The starting design is a 70-residue minibinder with three helices, set against a prevent-host-death family protein from Lentilactobacillus. Its third helix runs along a helical stretch of the target, its first helix meets the end of that stretch, and its second adds hydrophobic contacts and a salt bridge. The structures are computer predictions, and every outcome is calculated from the modelled interface rather than measured.

Target sequence: MDNLELLSQLNSAFEDYNQVATKQHQDTYRVHLRNGAVIVSADRSQKVWEIPGDLLTLMNRIKNNAQINECTIGTLADLENIEHELRTAKY

Starting binder: MSLRERGERVLREIREVRELLESILRRKGVEPSGNIREEVAHLSISEMEELHRIAMGVKRRGLEVLREAQ

In silico complex, binder last:
Amino acid sequence: MDNLELLSQLNSAFEDYNQVATKQHQDTYRVHLRNGAVIVSADRSQKVWEIPGDLLTLMNRIKNNAQINECTIGTLADLENIEHELRTAKY
Amino acid sequence: MSLRERGERVLREIREVRELLESILRRKGVEPSGNIREEVAHLSISEMEELHRIAMGVKRRGLEVLREAQ
Repeated sequence: MDNLELLSQLNSAFEDYNQVATKQHQDTYRVHLRNGAVIVSADRSQKVWEIPGDLLTLMNRIKNNAQINECTIGTLADLENIEHELRTAKY
Repeated sequence: MSLRERGERVLREIREVRELLESILRRKGVEPSGNIREEVAHLSISEMEELHRIAMGVKRRGLEVLREAQ
């Protein structure tokens, strides 16, 4: 897989996150390749980072982060439902 | 420990998870909003992993209490 395909997949992996972040007025992220360096930019804060390592390593980190974000959101929402059920449970 | 006491303990643990999230946000200069998706977006990977691990443990224990109360 060449760098153009990796960049496309990385930015596509951000798309679901970015849609939520846009609605919540939070940073969205884009990945760029500049002079062989992997650059990540955040649109609202206007921050730019060079990431050490290659694109495949970055893609794996981003996929893991996006996955844990959604799992964490879901688990915290589940705790709210469990709290309600516990407050109404009969023992 | 009785089922009621276990349920009350889980309620305290749920509050503690919320307090942990809020403490992380305030340390980063973010006022808690009550919108979970917005709040989680501010966390680093390591903060998220720790919060998720703790929250999953509390979820497991809460579901066990609810199952036993049926």

Each step makes its swaps in the current lead, the best design so far, and is compared with it.

## Step 1: helix 3

Could p.Ala55Leu + p.Lys59Phe give the binder a tighter hold on the target?

Prediction: No, a far looser hold. Binder Ala55 grazes the target's Thr75, Leu76 and Leu79, while binder Lys59 lies against the target's Thr75, Asp78 and Ile82 and forms a salt bridge with Asp78. The variant has no reliable pose. Leucine may crowd a tight spot, and phenylalanine cannot pair with a charge, but their effects are not separated.

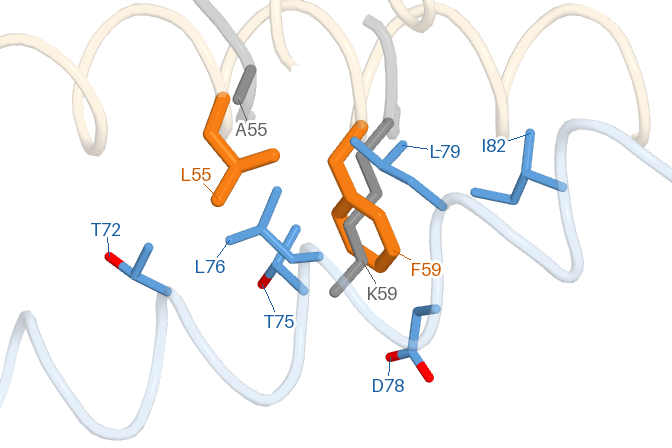
The p.Ala55Leu + p.Lys59Phe swaps near target Thr75, Leu76, Asp78, Leu79 and Ile82, with old side chains gray, new ones orange and target residues blue. Each close-up shows one of several predicted models, with close polar atoms joined by dashes; the text follows the consensus of the predictions, so the two can differ.

## Step 2: the binder's ends

True or false: relative to the current lead, p.Arg4Tyr + p.Ala69Glu would favor binding.

Prediction: False; binding would be essentially unaffected. Binder position 4 trades contact with the target's Tyr91 for Lys90, and binder Leu3 also leaves Tyr91. Binder position 69 only brushes the target with either side chain. These peripheral contacts seem adjustable, and the starting design remains the lead.

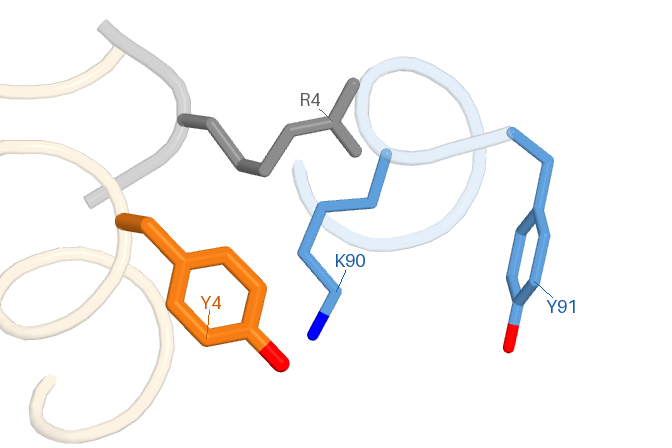
The p.Arg4Tyr swap beside target Lys90 and Tyr91.

## Step 3: helix 2

Would you keep the p.Glu38Arg variant or drop it?

Prediction: Keep it; binding improves. Binder Glu38 only skims the target's Gln24, and arginine makes no lasting contact, so the contacts do not explain the gain. A positive charge might suit this acidic target at a distance. Arg38 joins the current lead.

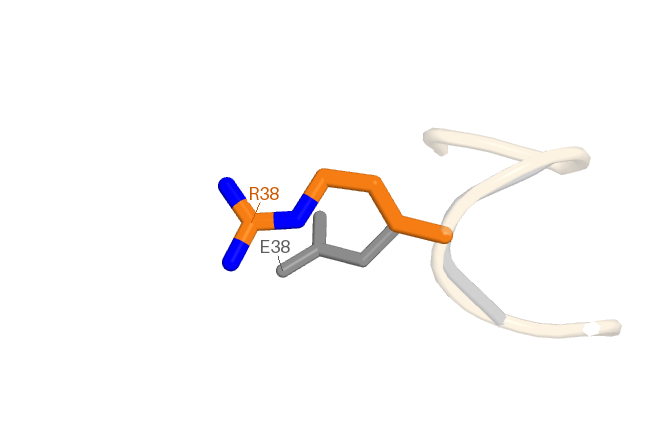
The p.Glu38Arg swap, with no target residue close enough to draw.

## Step 4: helices 1 and 3

What would you expect p.Leu11Met + p.Leu66Arg to do to the strength of binding, if anything?

Prediction: Probably weaken it. Methionine at binder position 11 retains leucine's contacts with the target's Glu83, Leu86 and Arg87. Binder Leu66 rests on the target's Ile82, Glu85 and Leu86, whereas arginine offers only a salt bridge to Glu85. Binder Lys59 also loses the target's Ile82. The new charge pair may not repay the lost hydrophobic cover, though methionine could contribute. The lead is unchanged.

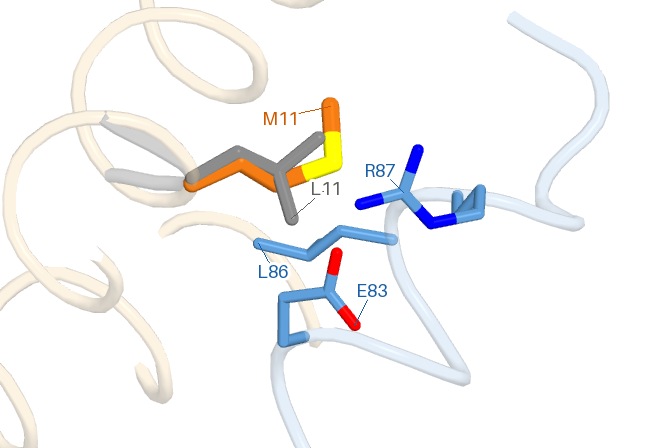
The p.Leu11Met swap beside target Glu83, Leu86 and Arg87.

## Step 5: a loop and helix 3

Quick question: does p.Leu43Gln + p.Ala55Lys make the binder bind better?

Prediction: No, it binds far worse. In the lead, the binder's loop residue Leu43 makes a backbone hydrogen bond to the target's Lys63, and binder Ala55 sits just off the target's Thr75, Leu76 and Leu79. No dependable pose emerges for the variant, which is dropped. A long, charged lysine plausibly fits badly against those leucines, but the loop swap may also matter.

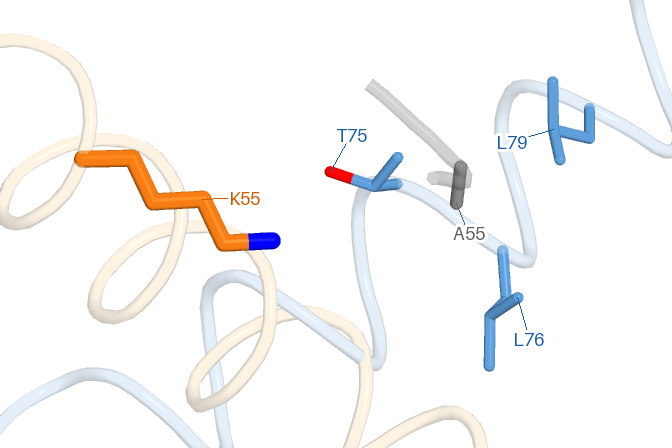
The p.Ala55Lys swap, laid onto the earlier pose, near target Thr75, Leu76 and Leu79.

## Step 6: helices 1 and 3

Is the p.Leu21Phe + p.Leu66Val variant likely to gain or lose affinity?

Prediction: Likely neither; affinity probably holds. At binder position 21, phenylalanine settles against the target's Leu76, which leucine hardly reaches. At binder position 66, the shorter valine keeps the target's Glu85 and Leu86 but gives up Ile82. A gain and a loss may cancel, or both may be minor. Neither swap is carried forward.

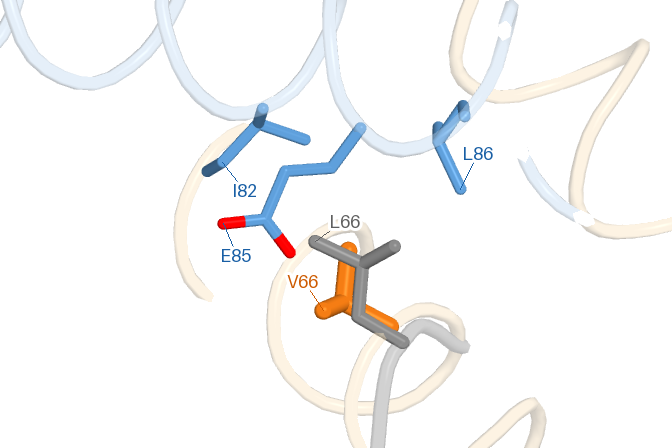
The p.Leu66Val swap beside target Ile82, Glu85 and Leu86.

## Step 7: helices 2 and 3

Could p.Ile36Ala + p.Met56Arg tighten the binder's hold?

Prediction: No, the hold stays similar. Binder Ile36 rests on the target's Ile73 and Leu76, and binder Met56 on the target's Thr75; the replacements only graze them. Meanwhile binder Glu49 exchanges the target's Ile68 for a salt bridge with Arg61, and binder Leu51 reaches the target's Thr72, which may compensate. The current lead stays.

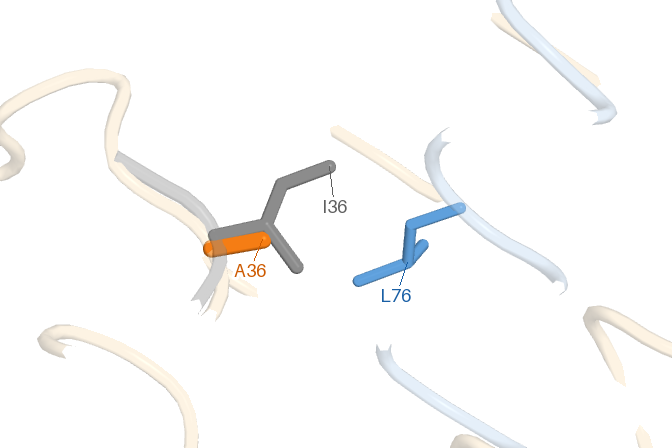
The p.Ile36Ala swap beside target Leu76.

## Step 8: helices 1 and 3

True or false: relative to the current lead, p.Leu11Glu + p.Glu49Asn would favor binding.

Prediction: False; it would disfavor binding. Glutamate at binder position 11 keeps the target's Leu86 and forms a salt bridge with Arg87, but loses Glu83. Binder Arg15 also comes near the like-charged target Arg87. Both Asn49 and His52 of the binder draw away from the target's Ile68. Thinner packing and repulsion may outweigh the salt bridge, and the pair is dropped.

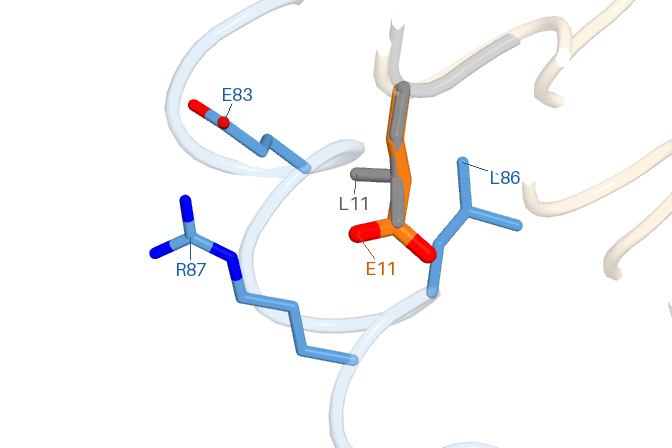
The p.Leu11Glu swap beside target Glu83, Leu86 and Arg87.

## Step 9: helix 3

Would you keep the p.Val58Ala + p.Val65Ser variant or drop it?

Prediction: Drop it; binding suffers. Alanine at binder position 58 still meets the target's Leu79, but serine at binder position 65 scarcely reaches the target's Leu86, which valine covers. Both swaps take away nonpolar surface facing a leucine, a plausible cost that new polar contacts from binder Glu49 and His52 apparently fail to repay.

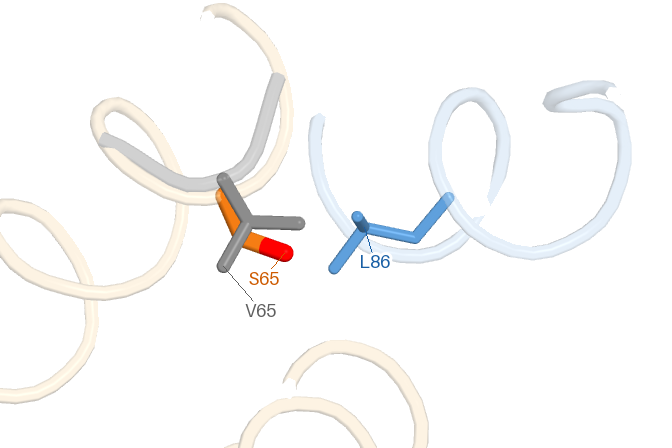
The p.Val65Ser swap beside target Leu86.

## Step 10: helices 1 and 3

What would you expect p.Leu11Phe + p.Met48Trp to do to binding strength?

Prediction: Probably weaken it greatly. In the lead, binder Leu11 fits against the target's Glu83, Leu86 and Arg87, and binder Met48 among the target's Lys63, Ile68, Asn69 and Thr72. With rigid aromatic rings at both sites, the complex cannot be modelled with confidence. Either ring may be too bulky, and neither is kept.

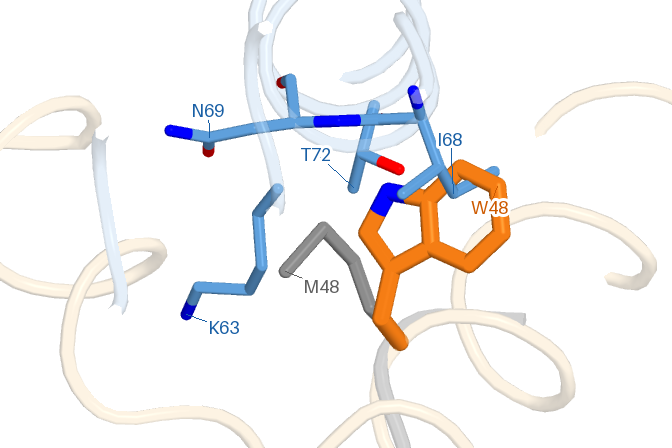
The p.Met48Trp swap, laid onto the earlier pose, near target Lys63, Ile68, Asn69 and Thr72.

## Step 11: helix 3

Does p.Ala55His make the binder bind better?

Prediction: No, it binds far worse. This swap alone leaves the binder without a trustworthy pose, so Ala55 stays. Leucine, lysine and histidine differ in chemistry, but all are larger than alanine and all appear in variants that lose the pose. Alanine's faint contact with the target's Thr75, Leu76 and Leu79 probably marks a close approach between helices with little room to fill.

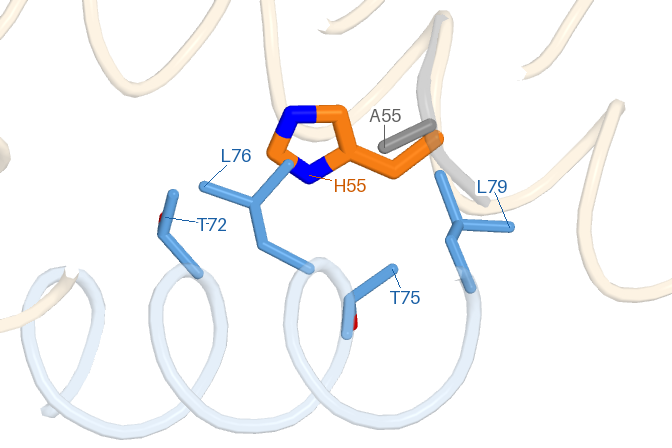
The p.Ala55His swap, laid onto the earlier pose, near target Thr72, Thr75, Leu76 and Leu79.

## Step 12: helix 2

Is the p.Arg37Gln variant likely to gain or lose affinity?

Prediction: Likely to lose a great deal. Binder Arg37 lies on the target's Ile73 and forms a salt bridge with Glu70. Neutral glutamine preserves the Ile73 contact but loses the bridge. With no other swap involved, that charge pair is the likeliest explanation. The lead keeps Arg37.

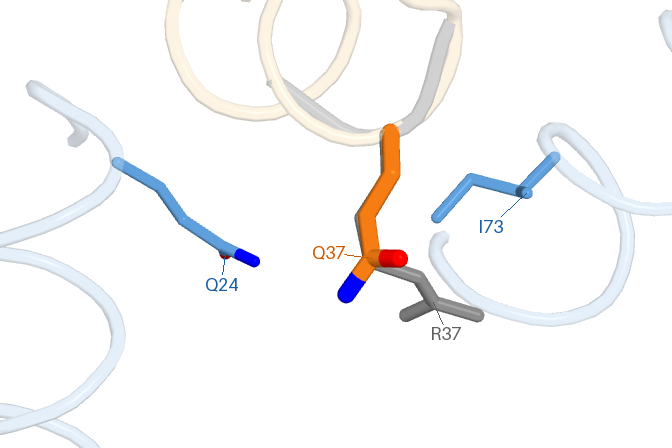
The p.Arg37Gln swap near target Gln24 and Ile73.

## Step 13: helix 3

Could p.Val58Leu + p.Val65Ala give the binder a tighter hold?

Prediction: No, a looser hold. Leucine at binder position 58 still touches the target's Leu79, though binder Val17 no longer does, and binder Met48 and Glu49 lose the target's Ile68. Alanine at binder position 65, like serine earlier, falls almost out of reach of the target's Leu86. That shared loss suggests valine's bulk matters, although position 58 changes both times. Both valines stay.

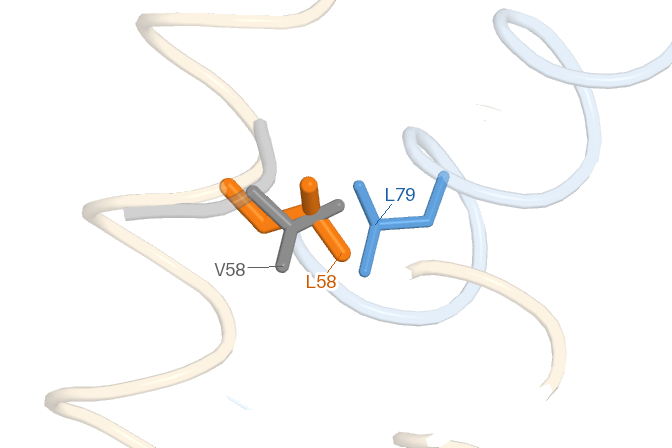
The p.Val58Leu swap beside target Leu79.

## Step 14: helices 2 and 3

True or false: relative to the current lead, p.Arg38Glu + p.Met48Lys would favor binding.

Prediction: True. Binder position 38 returns to glutamate, with no stable target contact before or after. Lysine at binder position 48 keeps methionine's packing against the target's Ile68 and Asn69, and adds a hydrogen bond to Asn69 and a backbone one to Thr72. A slim chain with a polar tip seems to suit this mixed surface. The variant becomes the current lead; since it differs from the start only by Lys48, that residue accounts for its predicted advantage over the start.

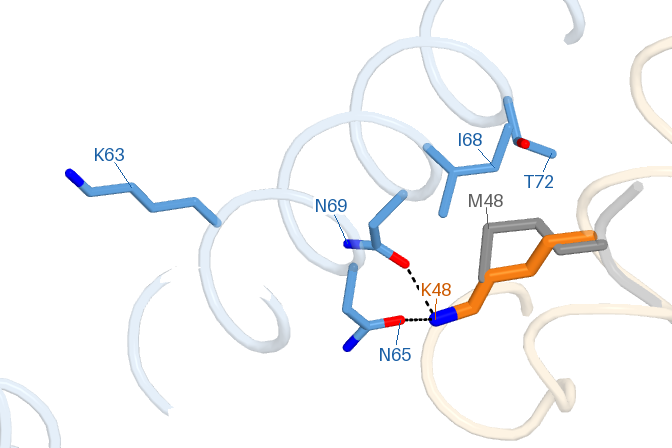
The p.Met48Lys swap among target Lys63, Asn65, Ile68, Asn69 and Thr72.

## Step 15: helices 2 and 3

Would you keep the p.Ile36Thr + p.Lys48Arg variant or drop it?

Prediction: Drop it; binding suffers badly. Threonine at binder position 36 holds the target's Leu76 but loses Ile73. Arginine at binder position 48 still lies on the target's Ile68 and Asn69, but hydrogen-bonds to Asn65 in place of Asn69 and Thr72. The earlier tolerance of Ala36 casts suspicion on arginine's broader tip, though neither swap is tested alone.

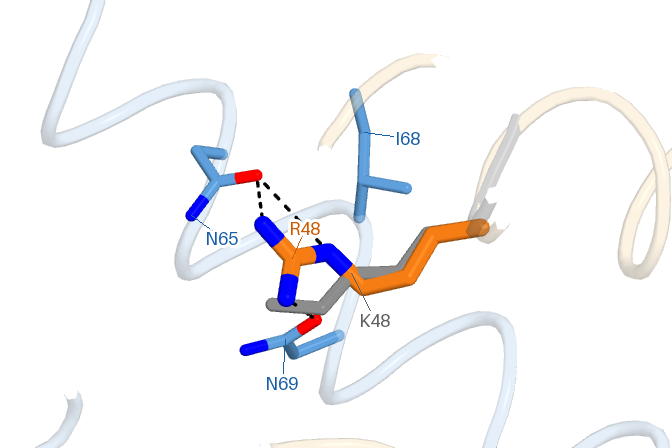
The p.Lys48Arg swap beside target Asn65, Ile68 and Asn69.

## Step 16: helix 3

What would you expect p.Lys59Asn + p.Gly62Leu to do to binding strength?

Prediction: Probably weaken it sharply. The variant yields no credible pose and is dropped. Asparagine is too short and uncharged to reproduce binder Lys59's salt bridge with the target's Asp78. Binder Gly62 sits just off the target's Ile82 and Leu86, where leucine may collide. As in step 1, a lost charge comes with added bulk, so the causes remain entangled.

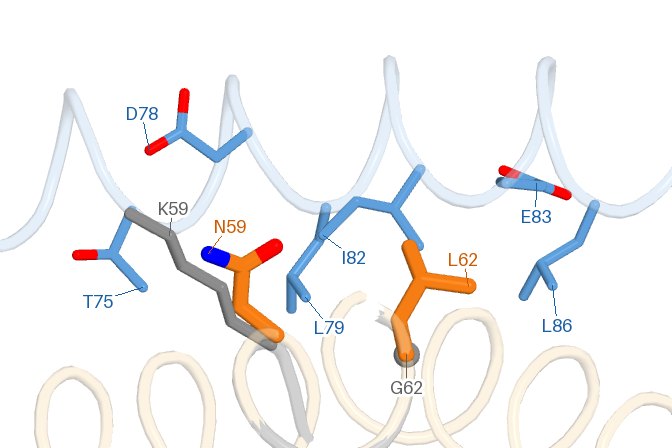
The p.Lys59Asn + p.Gly62Leu swaps, laid onto the earlier pose, near target Asp78, Leu79, Ile82 and Leu86.

## Step 17: helix 2

Does p.Ala41Leu + p.His42Leu make the binder bind better?

Prediction: Yes, binding goes up. Binder Ala41 only brushes the target's Asn69, and binder His42 has no consistent partner. Now Leu41 reaches the target's Asp16, and Leu42 nestles against the target's Tyr17, Val20, Ala21 and Gln24. Binder Val30 also gains the target's Gln24 and Gln26, while binder Lys48 loses its backbone bond to the target's Thr72. Covering a largely nonpolar patch on another target helix probably explains the gain. Both leucines enter the current lead.

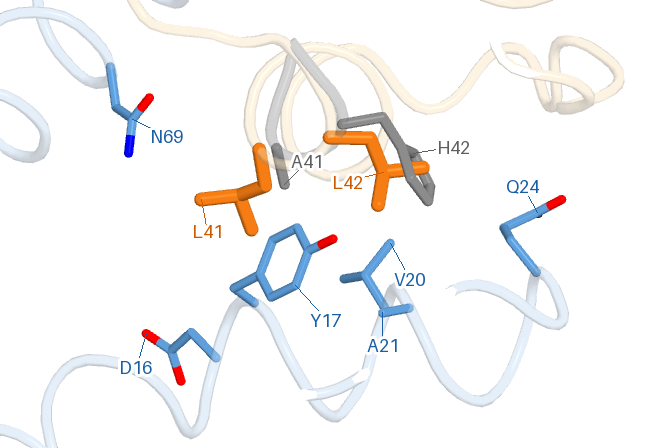
The p.Ala41Leu + p.His42Leu swaps near target Asp16, Tyr17, Val20, Ala21, Gln24 and Asn69.

## Step 18: helix 2

Is the p.Glu38Arg + p.Leu42Ser variant likely to gain or lose affinity?

Prediction: Likely to lose affinity. In the current lead, binder Glu38 rests on the target's Val20 and forms a salt bridge with Lys23. Arginine does neither, and the small, polar serine gives up all of binder Leu42's contacts. Binder Val30 lets go of the target as well. Arg38 is predicted to help in step 3, but now displaces a charge pair, so its value probably depends on its neighbors. Neither swap is kept.

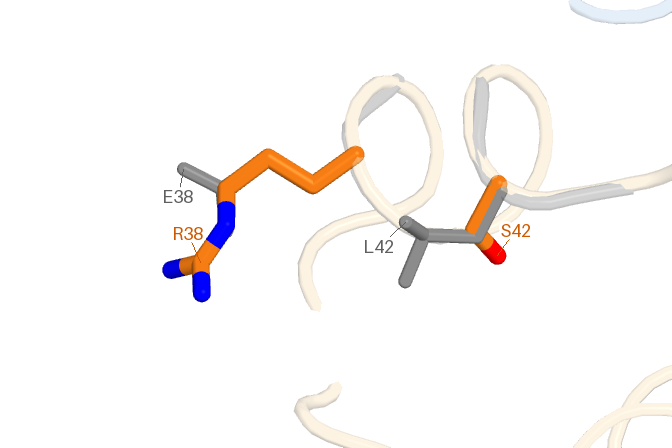
The p.Glu38Arg + p.Leu42Ser swaps, with no target residue close enough to draw.

## What the target wants

The best design comes from step 17. It carries p.Ala41Leu + p.His42Leu + p.Met48Lys, has a confidently modelled interface and is predicted to bind far better than the start.

Final binder: MSLRERGERVLREIREVRELLESILRRKGVEPSGNIREEVLLLSISEKEELHRIAMGVKRRGLEVLREAQ

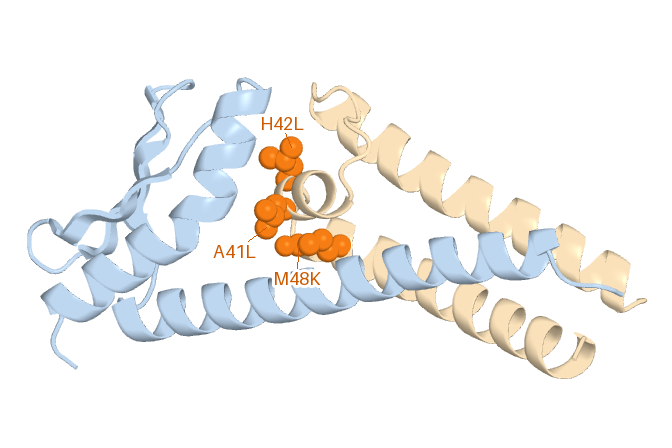
The final complex, with the target pale blue, the binder pale orange and the side chains that differ from the start as orange spheres.

The predictions favor aliphatic cover for the target's Leu79, Ile82 and Leu86, supplied by binder residues including Leu11, Ile14, Val58, Val65 and Leu66. They also favor leucines at binder positions 41 and 42, extending the interface to the target helix around Tyr17 and Val20.

Among polar residues, they favor binder Arg37 opposite the target's Glu70, and binder Lys48 beside the target's Asn65, Ile68 and Asn69. With less direct evidence, they support binder Lys59 paired with the target's Asp78 and, once the leucines are present, binder Glu38 paired with the target's Lys23.

They favor keeping binder Ala55 small, and probably Gly62 too. They argue against neutralizing Arg37 and, from paired swaps only, against shrinking Val65, trading Leu11 or Leu66 for a charge, or placing aromatic rings at binder positions 11 and 48.